# Minibinder interface with a Chloroflexota peptidase A2 domain-containing protein

The target was a peptidase A2 domain-containing protein from Chloroflexota.

Target sequence: MFLKVLVHSSGHPDITRNIRAKLDTGADVSAIPASLAKELGLRPESQLLVEGYDLNLVTLHTYYIALVVAQVRFRRLEVITFPEEYVLLGRDALNHFYARMNGPALTFDLSTSPL

Starting binder sequence: GSPRVLSIRRLKGFDSPLVAAYNVTIIDPDDGELVSAAVRALKSISPDAAARLILKKYRDLLPPEKQKAAEKEKEAIRKDIKAKFEALKAKEAQ

Predicted starting complex, target first:
Amino acid sequence: MFLKVLVHSSGHPDITRNIRAKLDTGADVSAIPASLAKELGLRPESQLLVEGYDLNLVTLHTYYIALVVAQVRFRRLEVITFPEEYVLLGRDALNHFYARMNGPALTFDLSTSPL
Amino acid sequence: GSPRVLSIRRLKGFDSPLVAAYNVTIIDPDDGELVSAAVRALKSISPDAAARLILKKYRDLLPPEKQKAAEKEKEAIRKDIKAKFEALKAKEAQ
């Protein structure tokens, strides 16, 4: 499931990108394209550790973005990067919304209110 | 009103053997804006120590104009954080 979001760096809203985002309730942490992080000039903020396929721990750098999704603004959302060309919205963002499927239009809506 | 911790959630896929990661979300009730960030703590951390750690992160995430109000209310905020952390740990024990 995809929707459009606005992304910019937390300190420089002048560089704003409208990009599609995939909803993934299986992801704990949201991710952005590595190319987008470079385009926005994001600096590494911190790190998270992730267990890789070979059971080794891998360090991932994190970054802050500003994100607008469904008219709700995250002034700062801590994300990782990945090689895709879309934003991955994980539960760090999605847990604050209710999702409603519009079957006839093949769309869905996010809301901060139930139903 | 001053910003509040809305939720604390465990990031289980981001643990190491000794360290747990948590997602902390803060809401500003004046405009509904959110801040979301990860906090890392020892898995053995006491609820009191966790509350102090998360309170420090909470204050660091606020814009400067909100930090003074948060300082005035820090003890109430810390107690709320502790309660949320304890509830999270109790849920995980099930």
């Amino acid at each position: 499931m995809f929707l459009k979001v606005l992304v910019h760096s937390s300190g420089h809203p002048d560089i704003t990108r409208n990009i599609r985002a995939k909803l993934d309730t299986g992801a704990d942490v949201s991710a952005i394209p590595a190319s987008l992080a470079k385009e926005l000039g994001l600096r590494p903020e911190s790190q998270l550790l992730v267990e890789g396929y070979d059971l080794n721990l891998v360090t991932l750098h994190t970054y802050y973005i500003a994100l607008v999704v469904a008219q709700v603004r995250f002034r700062r959302l801590e994300v990782i990067t990945f090689p895709e060309e879309y934003v991955l919205l994980g539960r760090d963002a999605l847990n604050h919304f209710y999702a409603r499927m519009n079957g006839p239009a093949l769309t869905f809506d996010l809301s901060t209110s139930p139903l | 009103g001053s910003p509040r911790v809305l939720s604390i959630r465990r990031l289980k896929g981001f643990d190491s053997p000794l360290v747990a990661a948590y997602n902390v979300t803060i809401i500003d009730p004046d405009d509904g804006e959110l801040v979301s960030a990860a906090v890392r703590a020892l898995k053995s951390i006491s609820p009191d120590a966790a509350a102090r750690l998360i309170l420090k992160k909470y204050r660091d995430l606020l814009p400067p104009e909100k930090q003074k109000a948060a300082e005035k209310e820090k003890e109430a905020i810390r107690k709320d954080i502790k309660a949320k952390f304890e509830a999270l740990k109790a849920k995980e024990a099930q």

All structures and binding effects here were computed rather than measured, and could be mistaken.

## Strand 3 and the N-terminal half

S36I was predicted to hurt binding badly. In the baseline, here the starting binder, S36 on strand 3 lay against the target's F74 and made backbone hydrogen bonds with its R76 and E78. The mutant had no reliable docked structure. Isoleucine branches close to the backbone and may have crowded this pairing of strands.

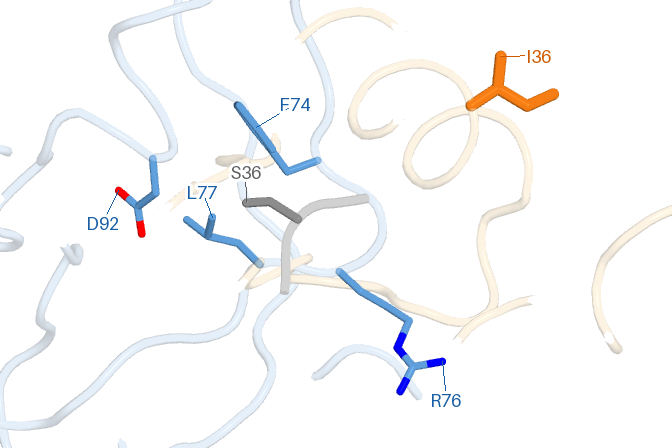
S36I overlaid on the baseline pose near target F74, R76 and L77, with the old side chain gray, the new one orange and target residues blue. Dashes in these pictures mark polar contacts in a single prediction; the text follows the consensus of the predictions, so the two can differ.

With P3A, predicted affinity fell far below the baseline. P3, in the binder's N-terminal loop, had no persistent contact with the target, yet the mutant could not be placed with confidence. The contacts did not explain the loss.

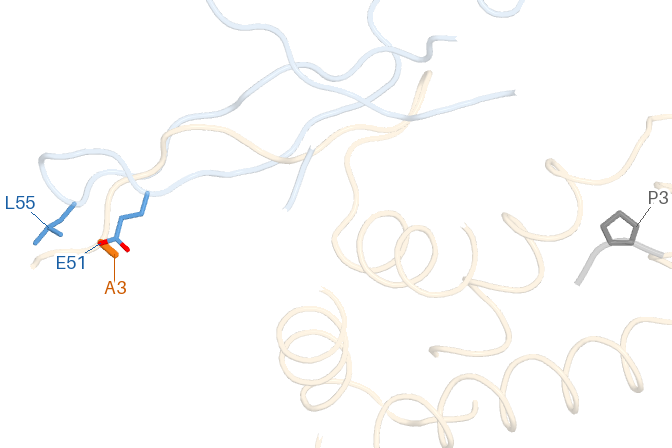
P3A overlaid on the baseline pose, with target E51 and L55.

The R9Q mutant was predicted to bind less tightly than the baseline. On strand 1, R9 had formed a salt bridge with the target's D28 and a hydrogen bond to its backbone, while resting against the like-charged target R91. The mutant's placement was uncertain. Glutamine may have given up the salt bridge without adding enough packing in return.

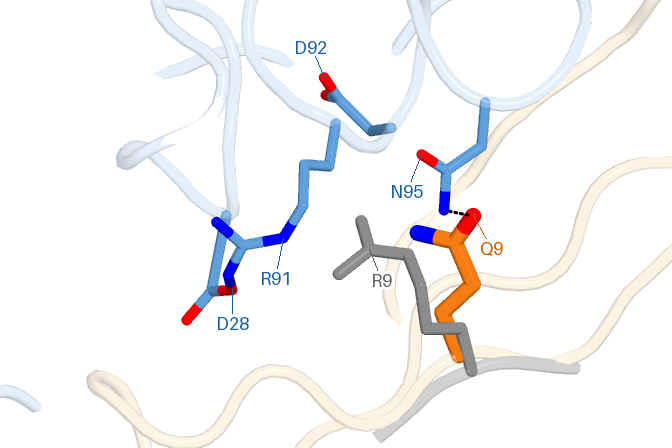
R9Q with target D28, R91, D92 and N95.

Carrying A38P, the binder was expected to attach much less firmly. The backbone of A38, on strand 3, had hydrogen-bonded to the target's E78, and no dependable complex emerged with proline there. Proline lacks an amide hydrogen and fits poorly in strands, so it probably disrupted that bond or the geometry around it.

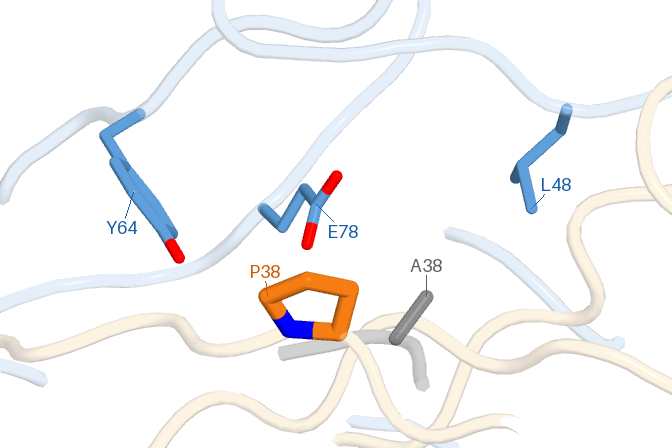
A38P overlaid on the baseline pose, with target L48, Y64 and E78.

The S16W/N23H mutant had a far weaker predicted grip. The binder's loop residue S16 had only grazed the target's L49 and L57, while N23 on strand 2 sat against the target's D92. Both substitutions added a ring, but the docking was too uncertain to show whether either clashed, and their effects could not be separated.

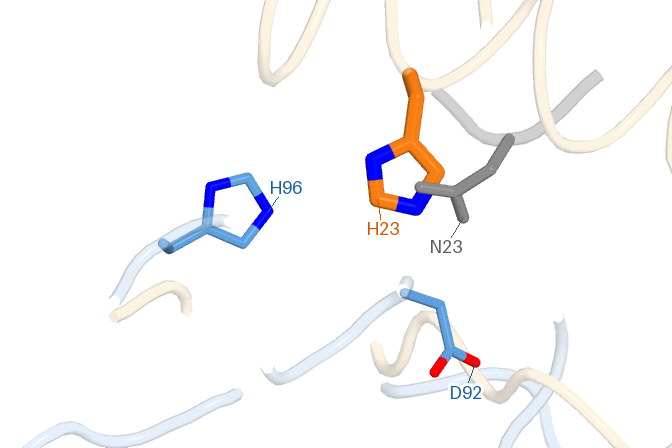
N23H overlaid on the baseline pose, with target D92 and H96.

V35A appeared in the prediction to do serious harm to binding. V35 on strand 3 had rested against the target's R75, and the mutant found no convincing position on the target. Valine favors a strand conformation and can cover the hydrocarbon part of an arginine, and alanine probably did both less well.

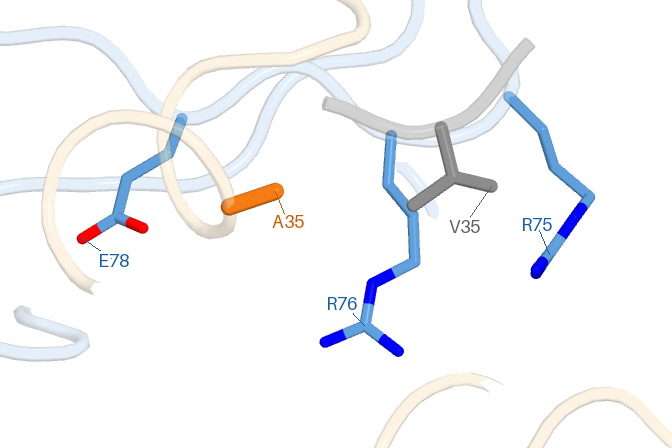
V35A overlaid on the baseline pose, with target R75, R76 and E78.

## Helix 1, its adjoining loop and strand 3

L62V raised predicted affinity far above the baseline and was carried forward as the new baseline. This loop residue, just after helix 1, only brushed the target's R75, whether as leucine or valine. Elsewhere, the binder's P17 came to rest on target L57 and its E33 on target R75, while its F14 left target D28. The smaller side chain may have let the binder settle differently, but its own contacts did not account for so large a gain.

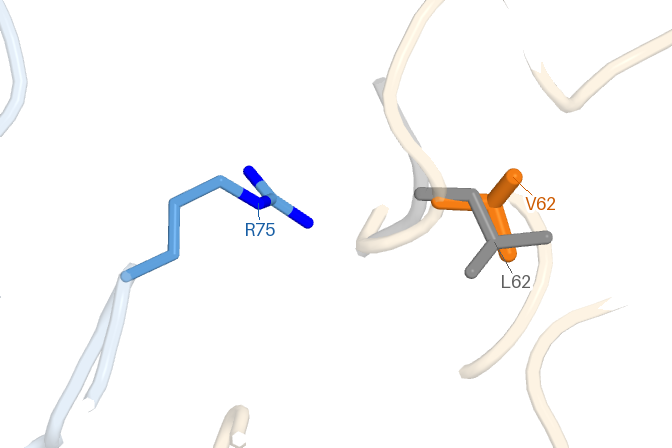
L62V with target R75.

The S36N mutant was predicted to bind much less tightly than the new baseline. Serine's contact with the target's F74 and its backbone pairing with target R76 and E78 gave way to an unresolved binding mode. As with isoleucine, a larger side chain may have been hard to accommodate in this version of the interface.

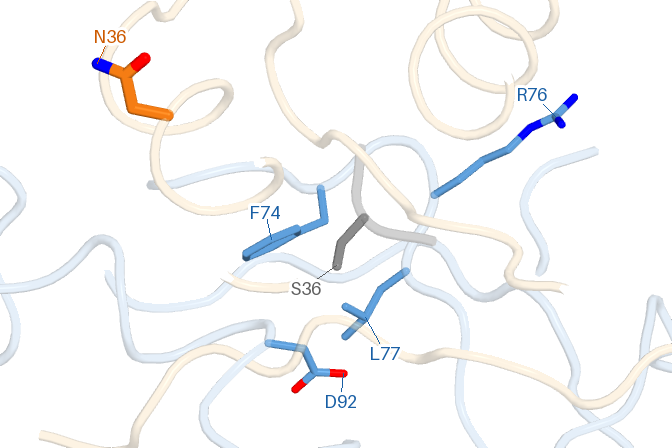
S36N overlaid on the baseline pose, with target F74, R76, L77 and D92.

With A38Y and L61Y together, the binder was expected to attach far less firmly. Y38 kept the backbone bond to the target's E78, lay against target V29, L48, E78 and D92, and hydrogen-bonded to D92. On helix 1, Y61 touched target Y64 and R76 but lacked the backbone bond that L61 had made to target R75.

Other contacts shifted too: the binder's D31 gained a salt bridge to target R75, while its R9, L11 and P17 lost their packing against target N95, V29 and L57, respectively. The bulky rings may have made local contacts at the expense of the overall fit, though neither was tested alone.

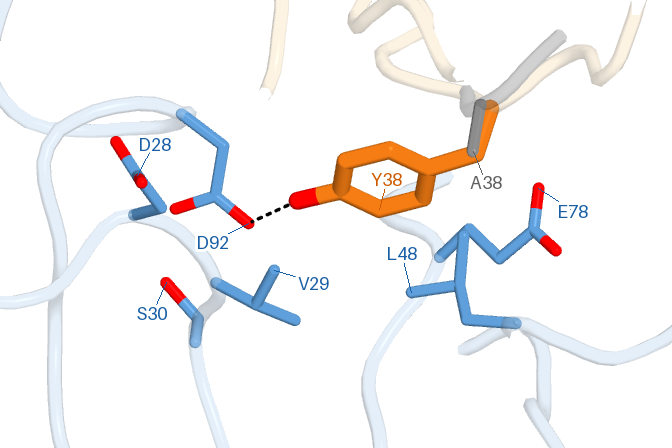
A38Y with target V29, L48, E78 and D92.

## The loop after strand 1 and the neighboring strands

L11M loosened the predicted grip sharply. The binder's loop residue L11 had sat against the target's D28 and V29, and the mutant had no well-defined docking. Methionine is also hydrophobic but is longer and more flexible, which suggested that leucine's branched shape mattered.

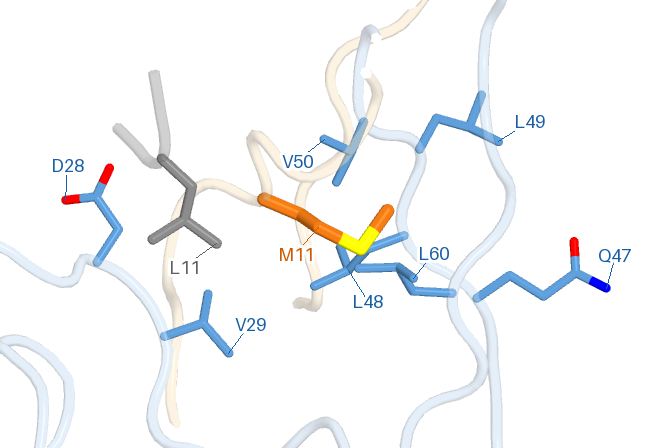
L11M overlaid on the baseline pose, with target D28, V29, L48 and V50.

N23R was computed to be very damaging to binding. N23 had lain against the target's D92, where an arginine might in principle form a salt bridge, but no trustworthy complex was obtained. Taken with the earlier histidine mutant, this hinted that the site had little room for a larger residue.

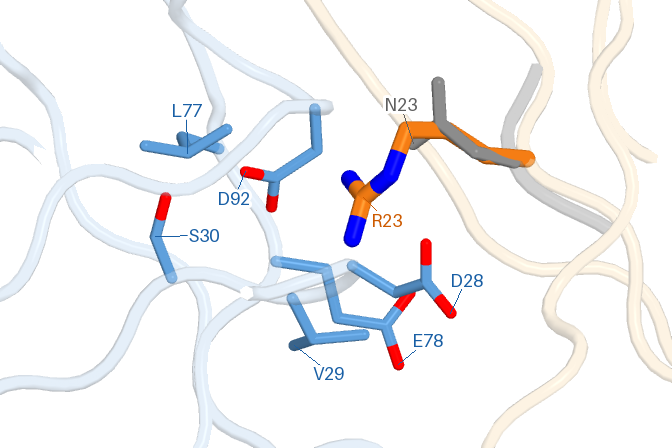
N23R overlaid on the baseline pose, with target D28, V29, E78 and D92.

For D31E/E33L, predicted affinity dropped steeply relative to the baseline. The binder's loop residue D31 had made a salt bridge with the target's R73, and E33 on strand 3 had both packed against and paired its charge with target R73 and R75. The mutant's position was unresolved. D31E preserved its charge and E33L did not, making the latter the likelier cause, although neither was isolated.

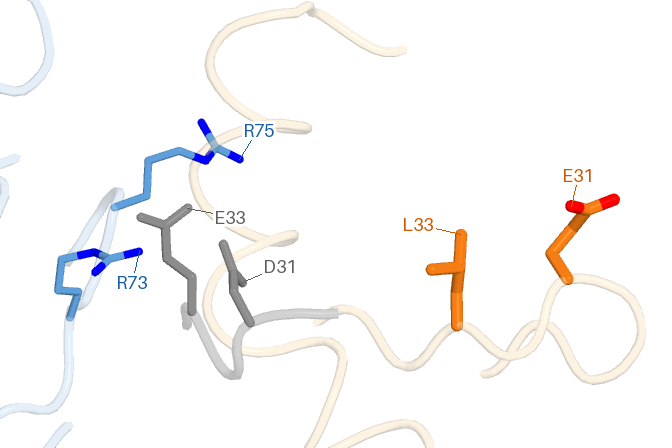
D31E and E33L overlaid on the baseline pose, with target R73 and R75.

The L11N/V35W mutant was predicted to bind far more weakly than the baseline. It replaced the leucine against the target's D28 and V29 with a polar residue, and the valine against target R75 with a large ring. No reliable arrangement resulted. Either substitution could have been responsible, since both positions had already proved sensitive.

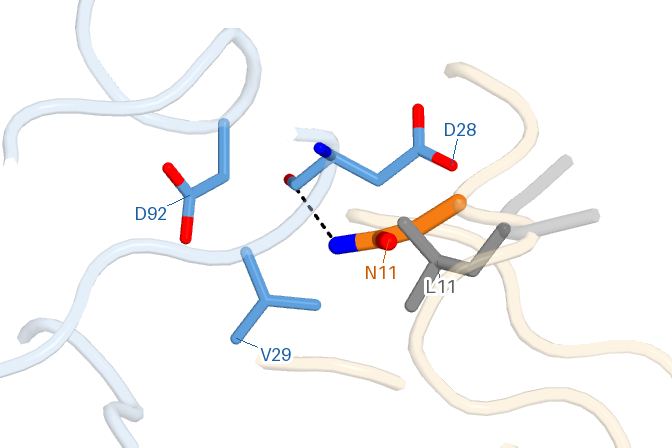
L11N with target D28, V29 and D92.

Bearing F14Y and S36N, the binder was expected to hold on much less firmly. The binder's loop residue F14 had covered the target's hydrophobic V29, L48 and V50, while S36 paired with the target strand at R76 and E78. The mutant did not dock convincingly. A hydroxyl may have been unwelcome on that nonpolar patch, but S36N alone had already caused a large predicted loss.

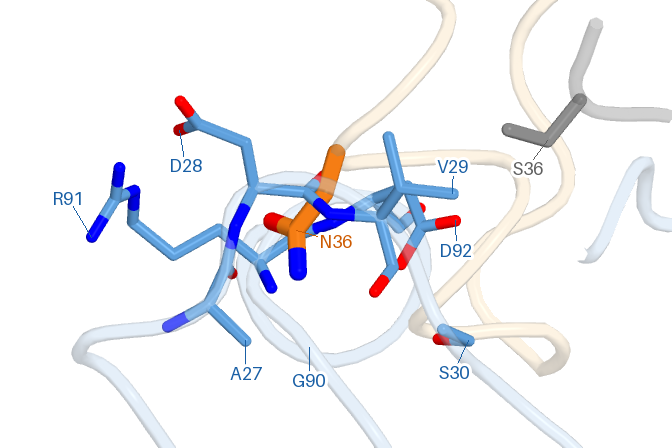
S36N overlaid on the baseline pose, with target D28, V29, R91 and D92.

R40F gave a much weaker grip in the prediction. R40 on strand 3 had hydrogen-bonded to the backbone of the target's Q47, and the mutant's placement was unclear. A phenylalanine side chain cannot donate such a bond, and its rigid ring may have fitted poorly where a flexible polar chain had been.

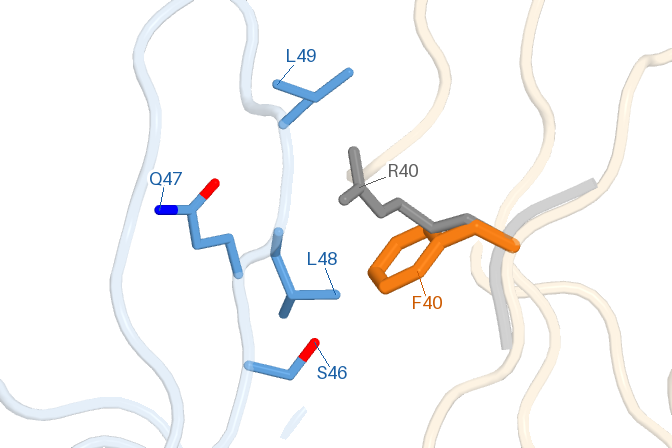
R40F with target S46, Q47, L48 and L49.

## Strand 3 and the contacts around it

A37F was predicted to help binding and joined L62V in the baseline. Both the old and new side chains on strand 3 lay against the target's Y64, and the aromatic ring probably covered the tyrosine more fully than a methyl group could. The binder's R40 also gained packing on target L49. The gain came despite binder K66 approaching the like-charged target R75, and despite some lost contacts, including the backbone bond from binder L61 to R75.

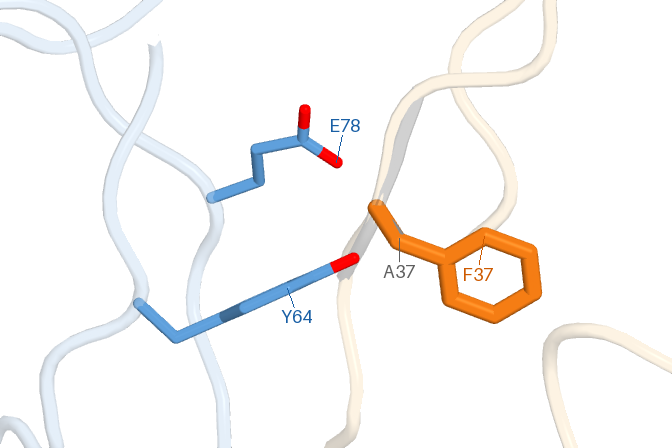
A37F with target Y64 and E78.

With D31A, predicted affinity roughly matched the baseline, and the substitution was not kept. By this stage the binder's D31 only skimmed the target's R73, and alanine made no lasting contact. Binder L61 regained its backbone bond to target R75, and binder K66 was no longer close to that arginine. The carboxylate at position 31 evidently contributed little in this background.

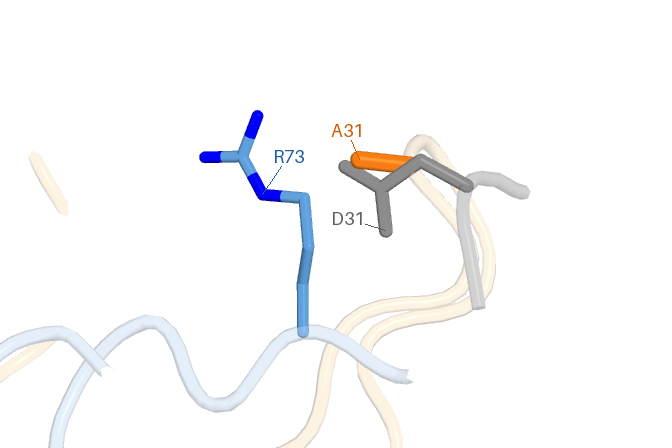
D31A with target R73.

The R9F/A38K mutant was predicted to bind more tightly than the baseline, and both substitutions were carried forward. F9 gave up arginine's salt bridge and hydrogen bond to the target's D28, but it ended the like-charge encounter with target R91 and spread across target D28, R91, D92 and N95. K38 retained the backbone bond to target E78, added a bond to that residue's backbone, reached along target V29 and L48, and formed a salt bridge with D92.

The binder's K12 and L61 also gained backbone bonds to target D28 and R75, respectively. The ring at position 9 may have supplied packing that glutamine could not. Lysine at 38 reached the same residues as the earlier tyrosine, with more flexibility and a complementary charge. Neither substitution could be credited separately.

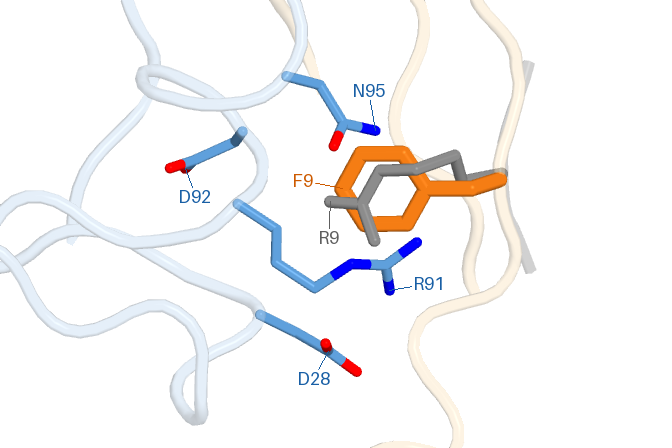
R9F with target D28, R91, D92 and N95.

Carrying S36N and R40Q, the binder was expected to attach about as firmly as the baseline, which stayed unchanged. N36 preserved serine's contacts with the target's F74 and L77 and its backbone pairing with target R76 and E78. Q40 lay on target L48 and L49, as arginine had, and added a hydrogen bond to the L49 backbone. Binder L34 gained a backbone bond with target R76, while binder F9 lost contact with target D28 and binder L61 its bond to target R75.

The large predicted penalty of S36N had therefore depended on context. The intervening substitutions or R40Q may have compensated for it.

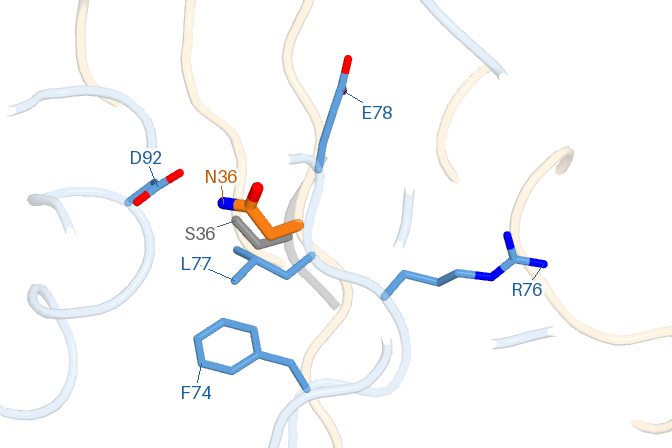
S36N with target F74, R76, L77, E78 and D92.

## The interface as a whole

The best design combined R9F, A37F, A38K and L62V. Its predicted binding was far stronger than that of the starting binder, and its interface was modelled with confidence.

Final binder sequence: GSPRVLSIFRLKGFDSPLVAAYNVTIIDPDDGELVSFKVRALKSISPDAAARLILKKYRDLVPPEKQKAAEKEKEAIRKDIKAKFEALKAKEAQ

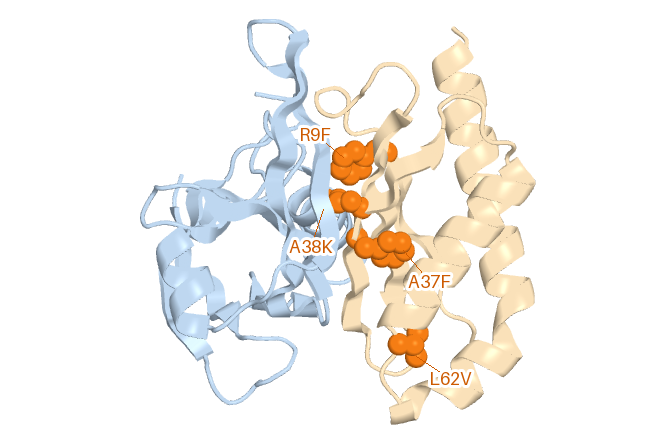
The final complex, with the target pale blue, the binder pale orange and the side chains that differ from the start as orange spheres.

The predictions favored a binder whose strand 3 paired with the target's R73 to E78 segment through the backbone of positions 34, 36 and 38. Along that strand, they favored glutamate at 33 facing target R73 and R75, valine at 35, a small serine at 36, and phenylalanine at 37 against target Y64. Position 40 suited a flexible polar side chain beside target L48 and L49.

Around the target's D28 and D92, the preferred combination was phenylalanine at binder position 9 with lysine at 38, alongside a compact asparagine at 23. Leucine at 11 and phenylalanine at 14 covered the neighboring hydrophobic surface of target V29, L48 and V50. Valine at 62 and proline at 3 were also favored, for reasons their contacts did not reveal, while the charge at 31 appeared dispensable.

The predictions argued against proline at 38, isoleucine at 36, alanine at 35, glutamine at 9, methionine at 11, arginine at 23 and phenylalanine at 40. Tyrosines at both 38 and 61 were also disfavored despite their added contacts, and asparagine at 36 was tolerated only in the improved background with glutamine at 40.